User: What is the target, and how does the starting design sit on it?

The target is a bacterial HNH endonuclease, possibly just one domain: MTTTTSDFRNELIRLLAKAQEFGFIAVDINAGQIHRRVGDYPGKDHRMPACCAAMLGTMTLDDEIVVQPPSGKGARLTIRYRLPRPPVK

The starting design is a 65-residue minibinder: MSEVLREGKEAIEALEIVLNSKEGFKDDSDKKFLKSELKKLKKAVSNADDKEIEEIFNRIKRRIQ

Backbone model:
Amino acid sequence: MTTTTSDFRNELIRLLAKAQEFGFIAVDINAGQIHRRVGDYPGKDHRMPACCAAMLGTMTLDDEIVVQPPSGKGARLTIRYRLPRPPVK
Amino acid sequence: MSEVLREGKEAIEALEIVLNSKEGFKDDSDKKFLKSELKKLKKAVSNADDKEIEEIFNRIKRRIQ
Repeated sequence: MTTTTSDFRNELIRLLAKAQEFGFIAVDINAGQIHRRVGDYPGKDHRMPACCAAMLGTMTLDDEIVVQPPSGKGARLTIRYRLPRPPVK
Repeated sequence: MSEVLREGKEAIEALEIVLNSKEGFKDDSDKKFLKSELKKLKKAVSNADDKEIEEIFNRIKRRIQ
């Protein structure tokens, strides 16, 4: 079974929701951390571009990229998400 | 598995990530508190001690919120 962008997005949202529930005001999320939690990473079948796309696609104007890997879509991508999250719909 | 136990496992994951963040605390002094509570939470989850898990959640929320 191949991981998808939806799998990465769902894991990211779940982690952000839990951090928000405790009252944290921001959290730094690293793409490698997300991919390891979803699975198939490290390894030859990884989907790091899809993981990075999910992370970038979840950003609002208040969020910021704190580590931009040279390729733009590598495991070092780290985004600071502000909490609480605005409604997604 | 109980809902509290599931929430405890998810909270461990989230707290580990928050503790690695440079910016995520209203007060930087809270980091040591959270490291101690995370150790207790891991033990409580390992023991399936739902009451202790809920108590840990409440302590964290009172301190952080």

Reply: Every structure and outcome here comes from prediction, and none from experiment. The binder's first helix lies along target R14, K18 and R37, and the following loop runs beside target I25 to D28, reaching R80 and R82. Hydrophobic side chains from all three binder helices gather around target F22 and F24.

User: Binder L15, in the first helix, rests against target F22 and F24. Does L15T make this a better binder?

Reply: No, it is predicted to be a worse one. Threonine only grazes target F22 and misses F24. It is probably too short and polar to cover those rings, and a new backbone hydrogen bond from binder E13 to target R37 does not compensate. The parent, meaning the best design so far, stays.

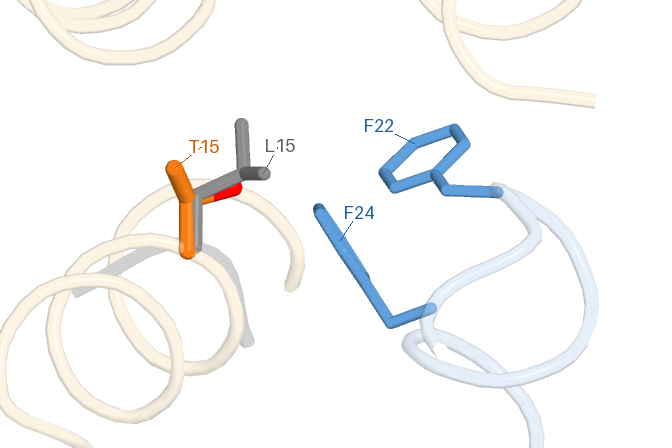
L15T beside target F22 and F24, with the old side chain gray, the new one orange and target residues blue. Throughout, dashed lines are the polar contacts of just the one model drawn; the discussion ignores those that don't recur across predictions.

User: Binder E13, on that helix, forms salt bridges with target R14 and R37 but sits near the like-charged target E11. Hypothetically, would E13Q make binding worse or better?

Reply: Neither, in the prediction, so the edit is not kept. Glutamine lies against target R37 and hydrogen-bonds to it. Losing the salt bridges may be offset by losing the repulsion.

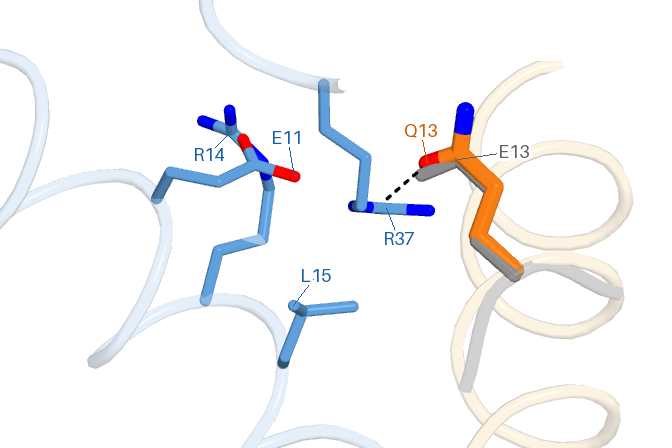
E13Q with target E11, R14, L15 and R37.

User: Binder I60, in the third helix, touches target F22. Suppose I60P were introduced. What would happen to binding?

Reply: It would probably weaken greatly, and the parent stays. The binder can no longer be placed reliably on the target. Proline lacks the backbone NH that a helix needs, so it likely disrupts this one.

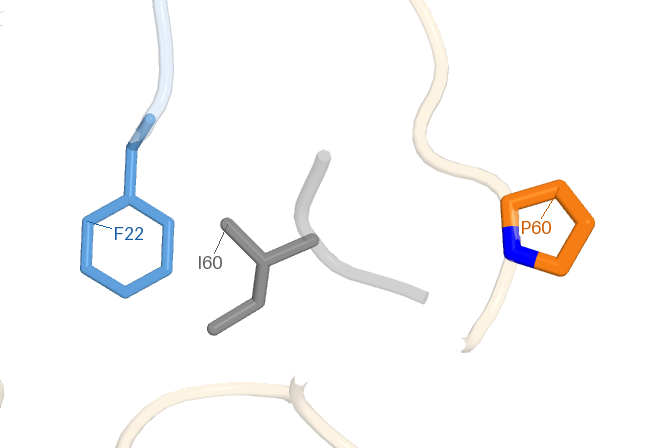
I60P near target F22, with the variant laid onto the parent's pose.

User: Binder K22, in the loop, hydrogen-bonds to target D28 through its backbone. What happens when the binder carries K22E?

Reply: Binding probably stays level, and the edit is dropped. Glutamate keeps the same bond, which may explain why reversing the side chain's charge matters so little.

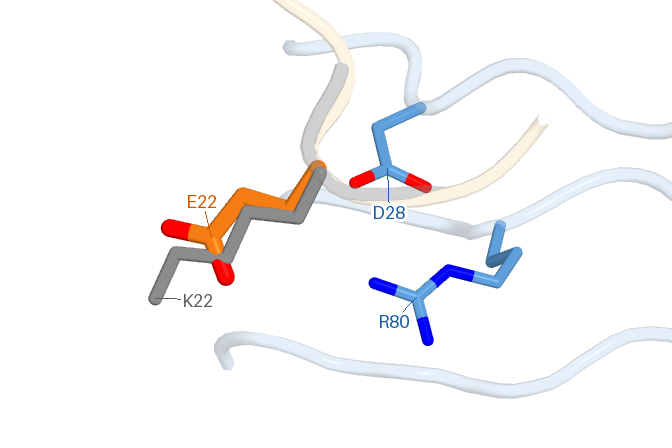
K22E with target D28 and R80.

User: Binder F57, in the third helix, leans on target F22. Does F57M improve binding?

Reply: Yes, it is predicted to, and this design becomes the parent. Methionine still meets target F22, while binder I17 and S21 gain contact with target V27 and binder E10 loses its salt bridge to target R14. The flexible side chain may let the binder settle differently, though the contacts do not establish why it helps.

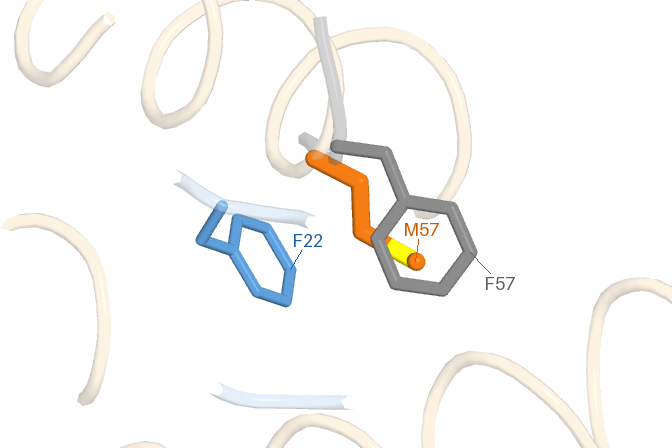
F57M beside target F22.

User: In this parent, binder L15 still touches target F22 and F24. Can I order L15T without worrying about losing binding?

Reply: No, binding likely drops sharply, so leucine stays. Threonine now makes no consistent contact with the target. Its failure in both backgrounds suggests that these rings need a longer hydrophobic partner.

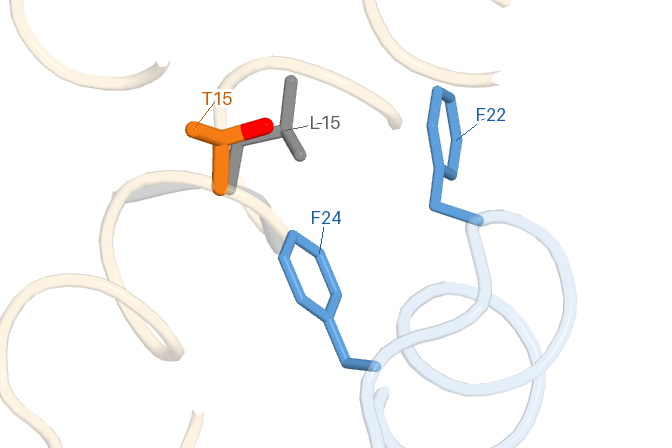
L15T in the F57M background, with target F22 and F24.

User: In the binder's loop, K22 has its backbone bond to target D28, and G24 bonds backbone to backbone with target I25. Does K22W+G24Y make a better binder?

Reply: No, the prediction is a worse one, and neither edit is kept. Tryptophan finds no lasting partner, tyrosine lies against target R80, and both backbone bonds go. Bulky rings may distort the loop, but their separate effects are unknown.

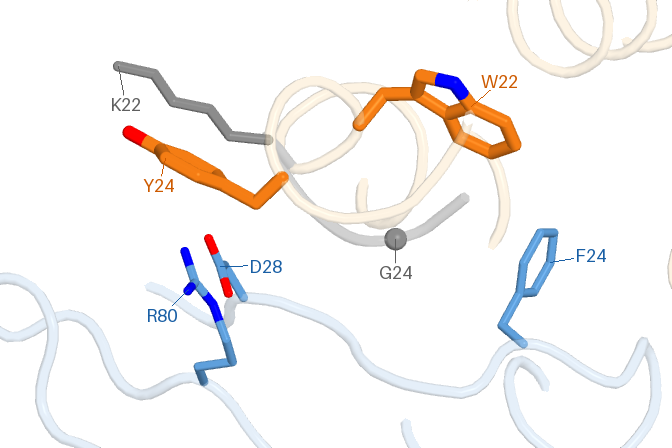
K22W+G24Y with target F24, D28 and R80, the old binder laid onto the new pose.

User: In the first helix, binder E10 now only brushes target R14 and K18, while binder E13 pairs with target R14 and R37. Would E10T+E13Q make binding worse or better?

Reply: Better, by prediction, and both edits join the parent. Threonine fits against target R14 and K18, both new residues hydrogen-bond to R14, and glutamine keeps touching R37. Binder I17 also gains contact with target I29. Close-fitting neutral groups seem to suit this basic patch. E13Q alone changed little in the starting design, but E10T is not tested alone, so the credit belongs to the pair.

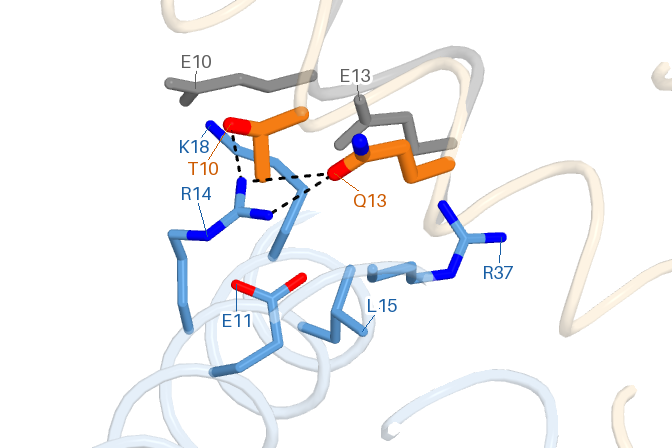
E10T+E13Q with target R14, K18 and R37.

User: Binder L34, in the second helix, touches target F24. Suppose L34W were introduced. What would happen?

Reply: Binding would probably weaken a great deal, so the parent stands. Tryptophan reaches both target F22 and F24, but binder K61 loses its hold on target E21 and F22. The large ring may push the third helix out of position.

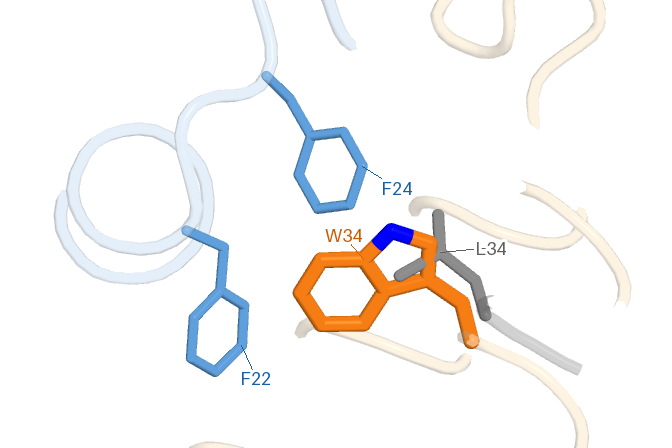
L34W beside target F22 and F24.

User: Binder E7, early in the first helix, forms a salt bridge with target K18 and lies near the like-charged target E21. What happens with E7Y?

Reply: Binding probably deteriorates badly, and the edit is dropped. Tyrosine makes only glancing contact with target K18. The salt bridge appears to be worth more than relief from the neighboring acid.

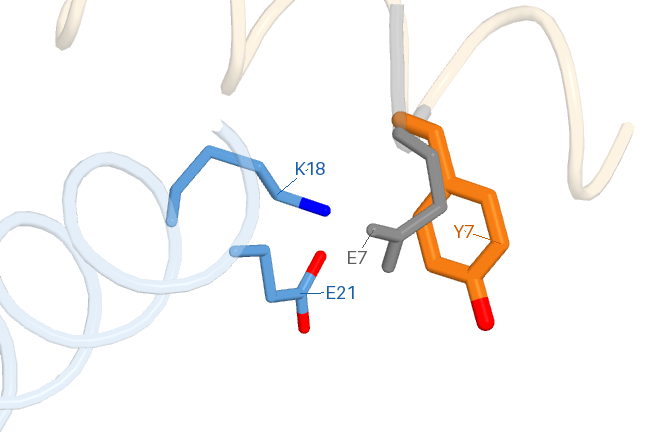
E7Y with target K18 and E21.

User: Does E7D, shortening the binder acid that pairs with target K18, improve binding?

Reply: No, it is predicted to be roughly neutral, so E7 stays. Aspartate keeps the salt bridge and remains near target E21. Charge seems to matter more than length here.

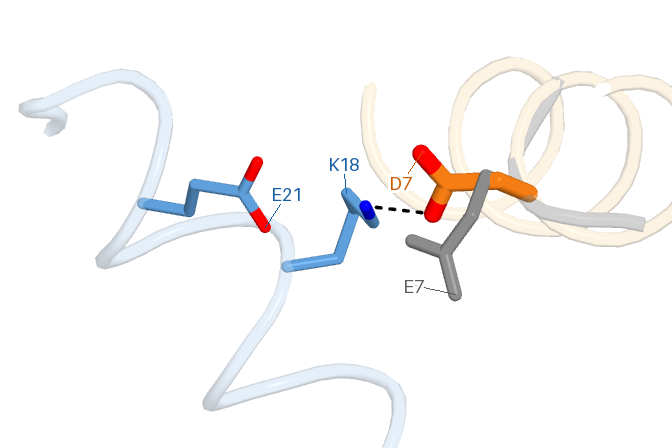
E7D with target K18 and E21.

User: Binder S21, in the loop, nestles against target V27 and D28 and hydrogen-bonds to the D28 backbone. Can I order S21A without losing binding?

Reply: No, binding likely drops, so serine stays. Alanine has no hydroxyl for that bond and only skims target D28. Binder E23 also loses its salt bridge to target R82, suggesting that serine helps position the loop.

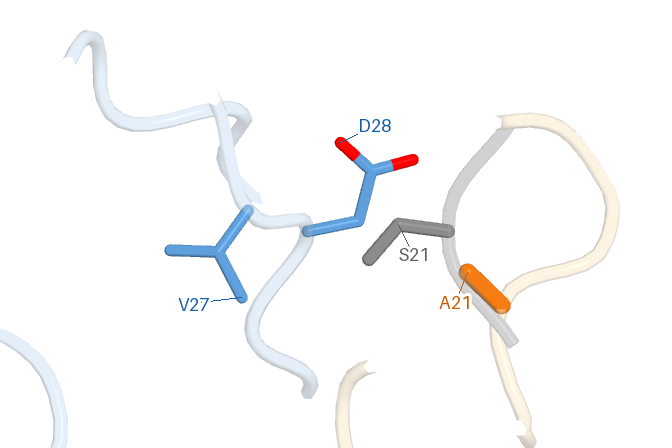
S21A beside target V27 and D28.

User: Binder E7 pairs with target K18, and binder K26, in the loop, lightly touches target I25. Does E7Y+K26I make a better binder?

Reply: No, it is predicted to be much worse, and neither edit is kept. Isoleucine reaches target F24, but tyrosine again gives up the K18 salt bridge, and binder E23 loses target R82. E7Y alone already caused a large drop, so all this shows of K26I is that it offers no rescue.

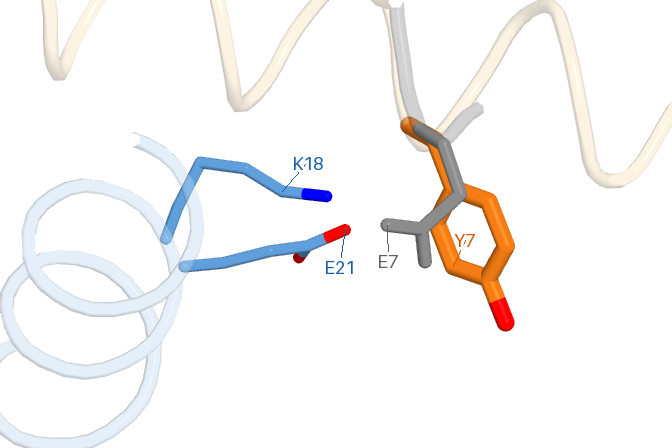
The E7Y edit of this pair, with target K18 and E21.

User: Binder K61, in the third helix, lies against target E21 and F22 and forms a salt bridge with E21. Hypothetically, would K61W be worse or better?

Reply: Neither is expected, so K61 stays. Tryptophan keeps contact with target F22 and hydrogen-bonds to the backbone of target E21, which may make up for the salt bridge.

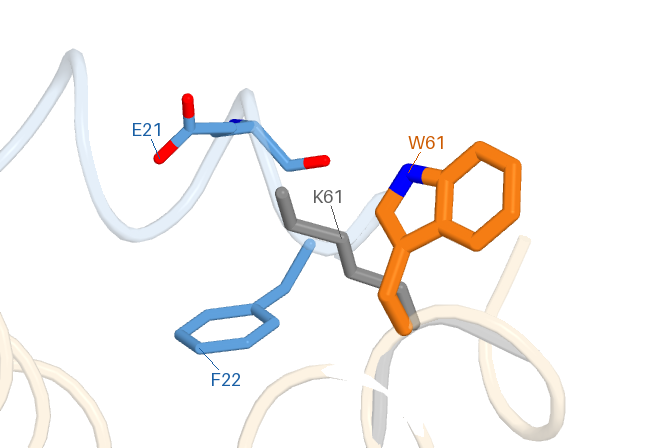
K61W with target E21 and F22.

User: Binder A11, in the first helix, sits against target K18 and F22. Binder Q65, the last residue, touches target F22 and hydrogen-bonds to the target E21 backbone. Suppose A11E+Q65L were introduced?

Reply: Binding would probably weaken drastically, and the parent stays. No dependable bound arrangement emerges. Glutamate may force charge and bulk into a tight spot, and leucine's side chain cannot hydrogen-bond, but either edit or both could be responsible.

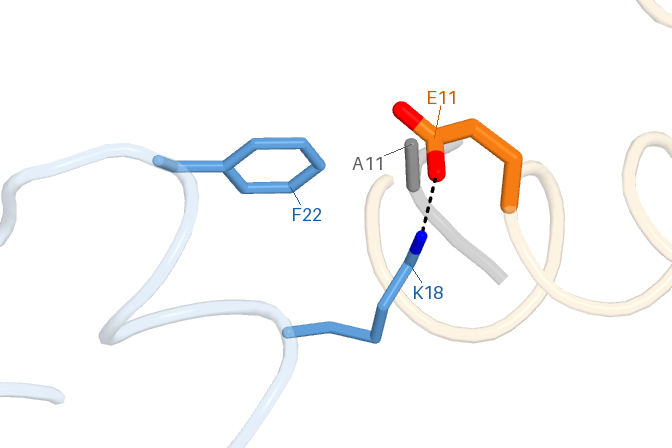
The A11E edit of this pair, with target K18 and F22.

User: Binder M57 touches target F22. What happens with M57Y?

Reply: Binding probably stays level, so methionine remains. Tyrosine touches target E21 and F22 and hydrogen-bonds to target K18 and E21, while binder K61 fits less closely against E21. These changes may cancel. Since a ring is tolerated here, smaller size alone is unlikely to explain the gain from F57M.

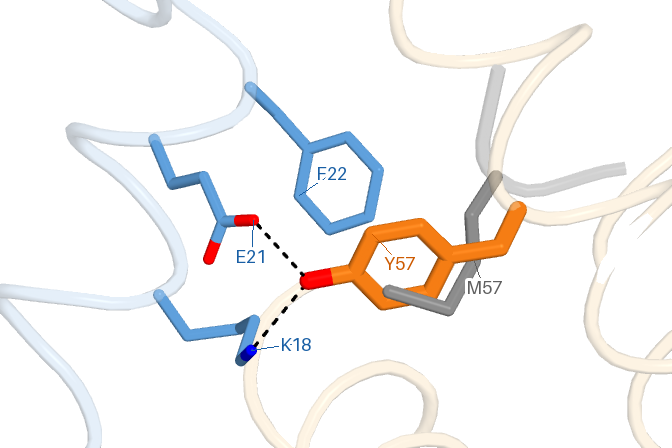
M57Y with target K18, E21 and F22.

User: In the current parent, binder K22 only skims target D28 and R80. Does K22P improve binding?

Reply: Yes, in the prediction, and this design becomes the parent. Proline touches the same residues just as lightly, so contacts do not explain the gain. It may stiffen the loop in a shape suited to binding.

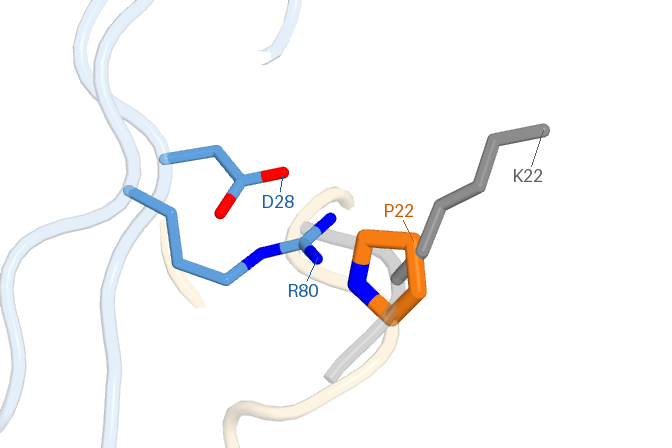
K22P with target D28 and R80.

User: Binder P22 has those light contacts, and binder Q65 still meets target F22 and the E21 backbone. Can I order P22N+Q65V without losing binding?

Reply: No, binding likely falls steeply, and both edits are dropped. Valine keeps target F22 but loses the hydrogen bond, and asparagine has no stable contact. Binder S21 loses its bond to target D28, and binder E23 its salt bridge to target R82. A looser loop and a freed chain end may both contribute.

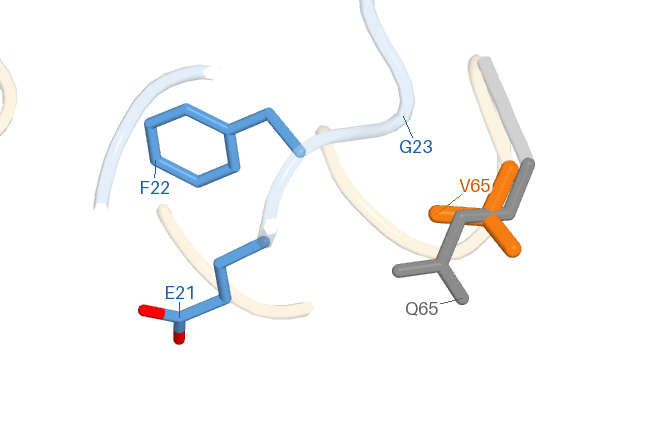
The Q65V edit of this pair, with target E21, F22 and G23.

User: Binder A11 sits against target F22. Does A11I make a better binder?

Reply: No, a far worse one is predicted, so alanine stays. Isoleucine touches target K18 and F22, but binder T10 and A14 lose K18, and binder L15 loses F22. The larger side chain probably wedges the helix away from the target.

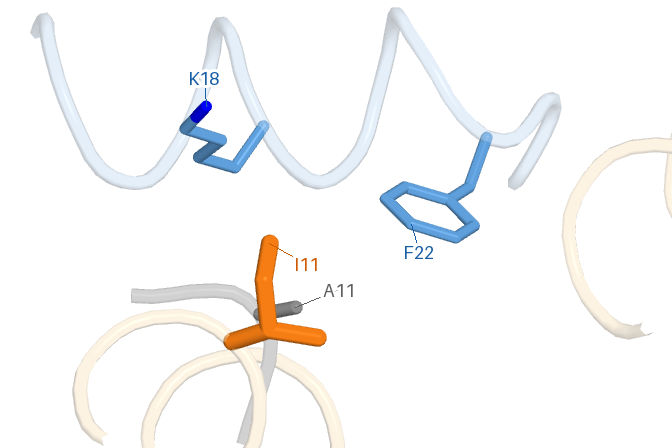
A11I beside target K18 and F22.

User: Which design is best overall?

Reply: The one carrying E10T+E13Q+K22P+F57M. It is predicted to bind far better than the starting design, with a confidently modelled interface.

Its sequence is: MSEVLREGKTAIQALEIVLNSPEGFKDDSDKKFLKSELKKLKKAVSNADDKEIEEIMNRIKRRIQ

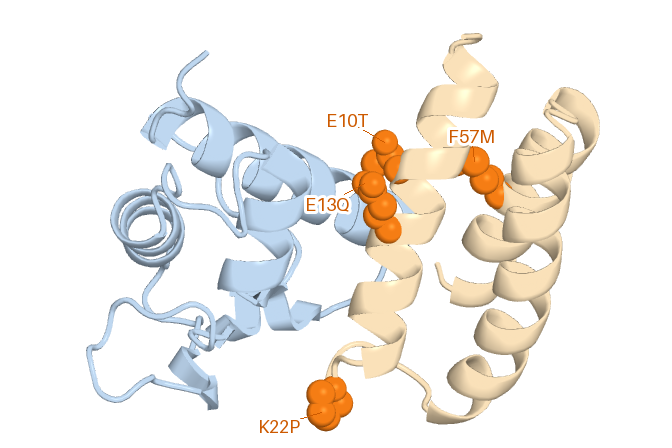
The final complex, with the target pale blue, the binder pale orange and side chains that differ from the start as orange spheres.

User: What does this target want from a binder?

Reply: The predictions favor a closely fitted hydrophobic cover for target F22 and F24, formed by binder L15, V18, L34, M57, I60 and I64, with a small alanine at binder position 11. Tyrosine at 57 and tryptophan at 61 are tolerated without clear gain.

Along the first helix, they favor an acid at binder position 7 for target K18, and the neutral pair T10 and Q13 against target R14 and R37. In the binder's loop, they favor the hydroxyl of S21 for the target D28 backbone, and proline at 22. Binder E23 pairs with target R80 and R82, though it is never edited. Binder G24 and Q65 bond to the target backbone and seem worth keeping, but are only changed alongside other residues.

The predictions argue against extra bulk at binder positions 11 and 34, a short polar residue at 15, losing the charge at 7 or the hydroxyl at 21, and proline within the third helix. A new contact is a poor bargain when it displaces its neighbors.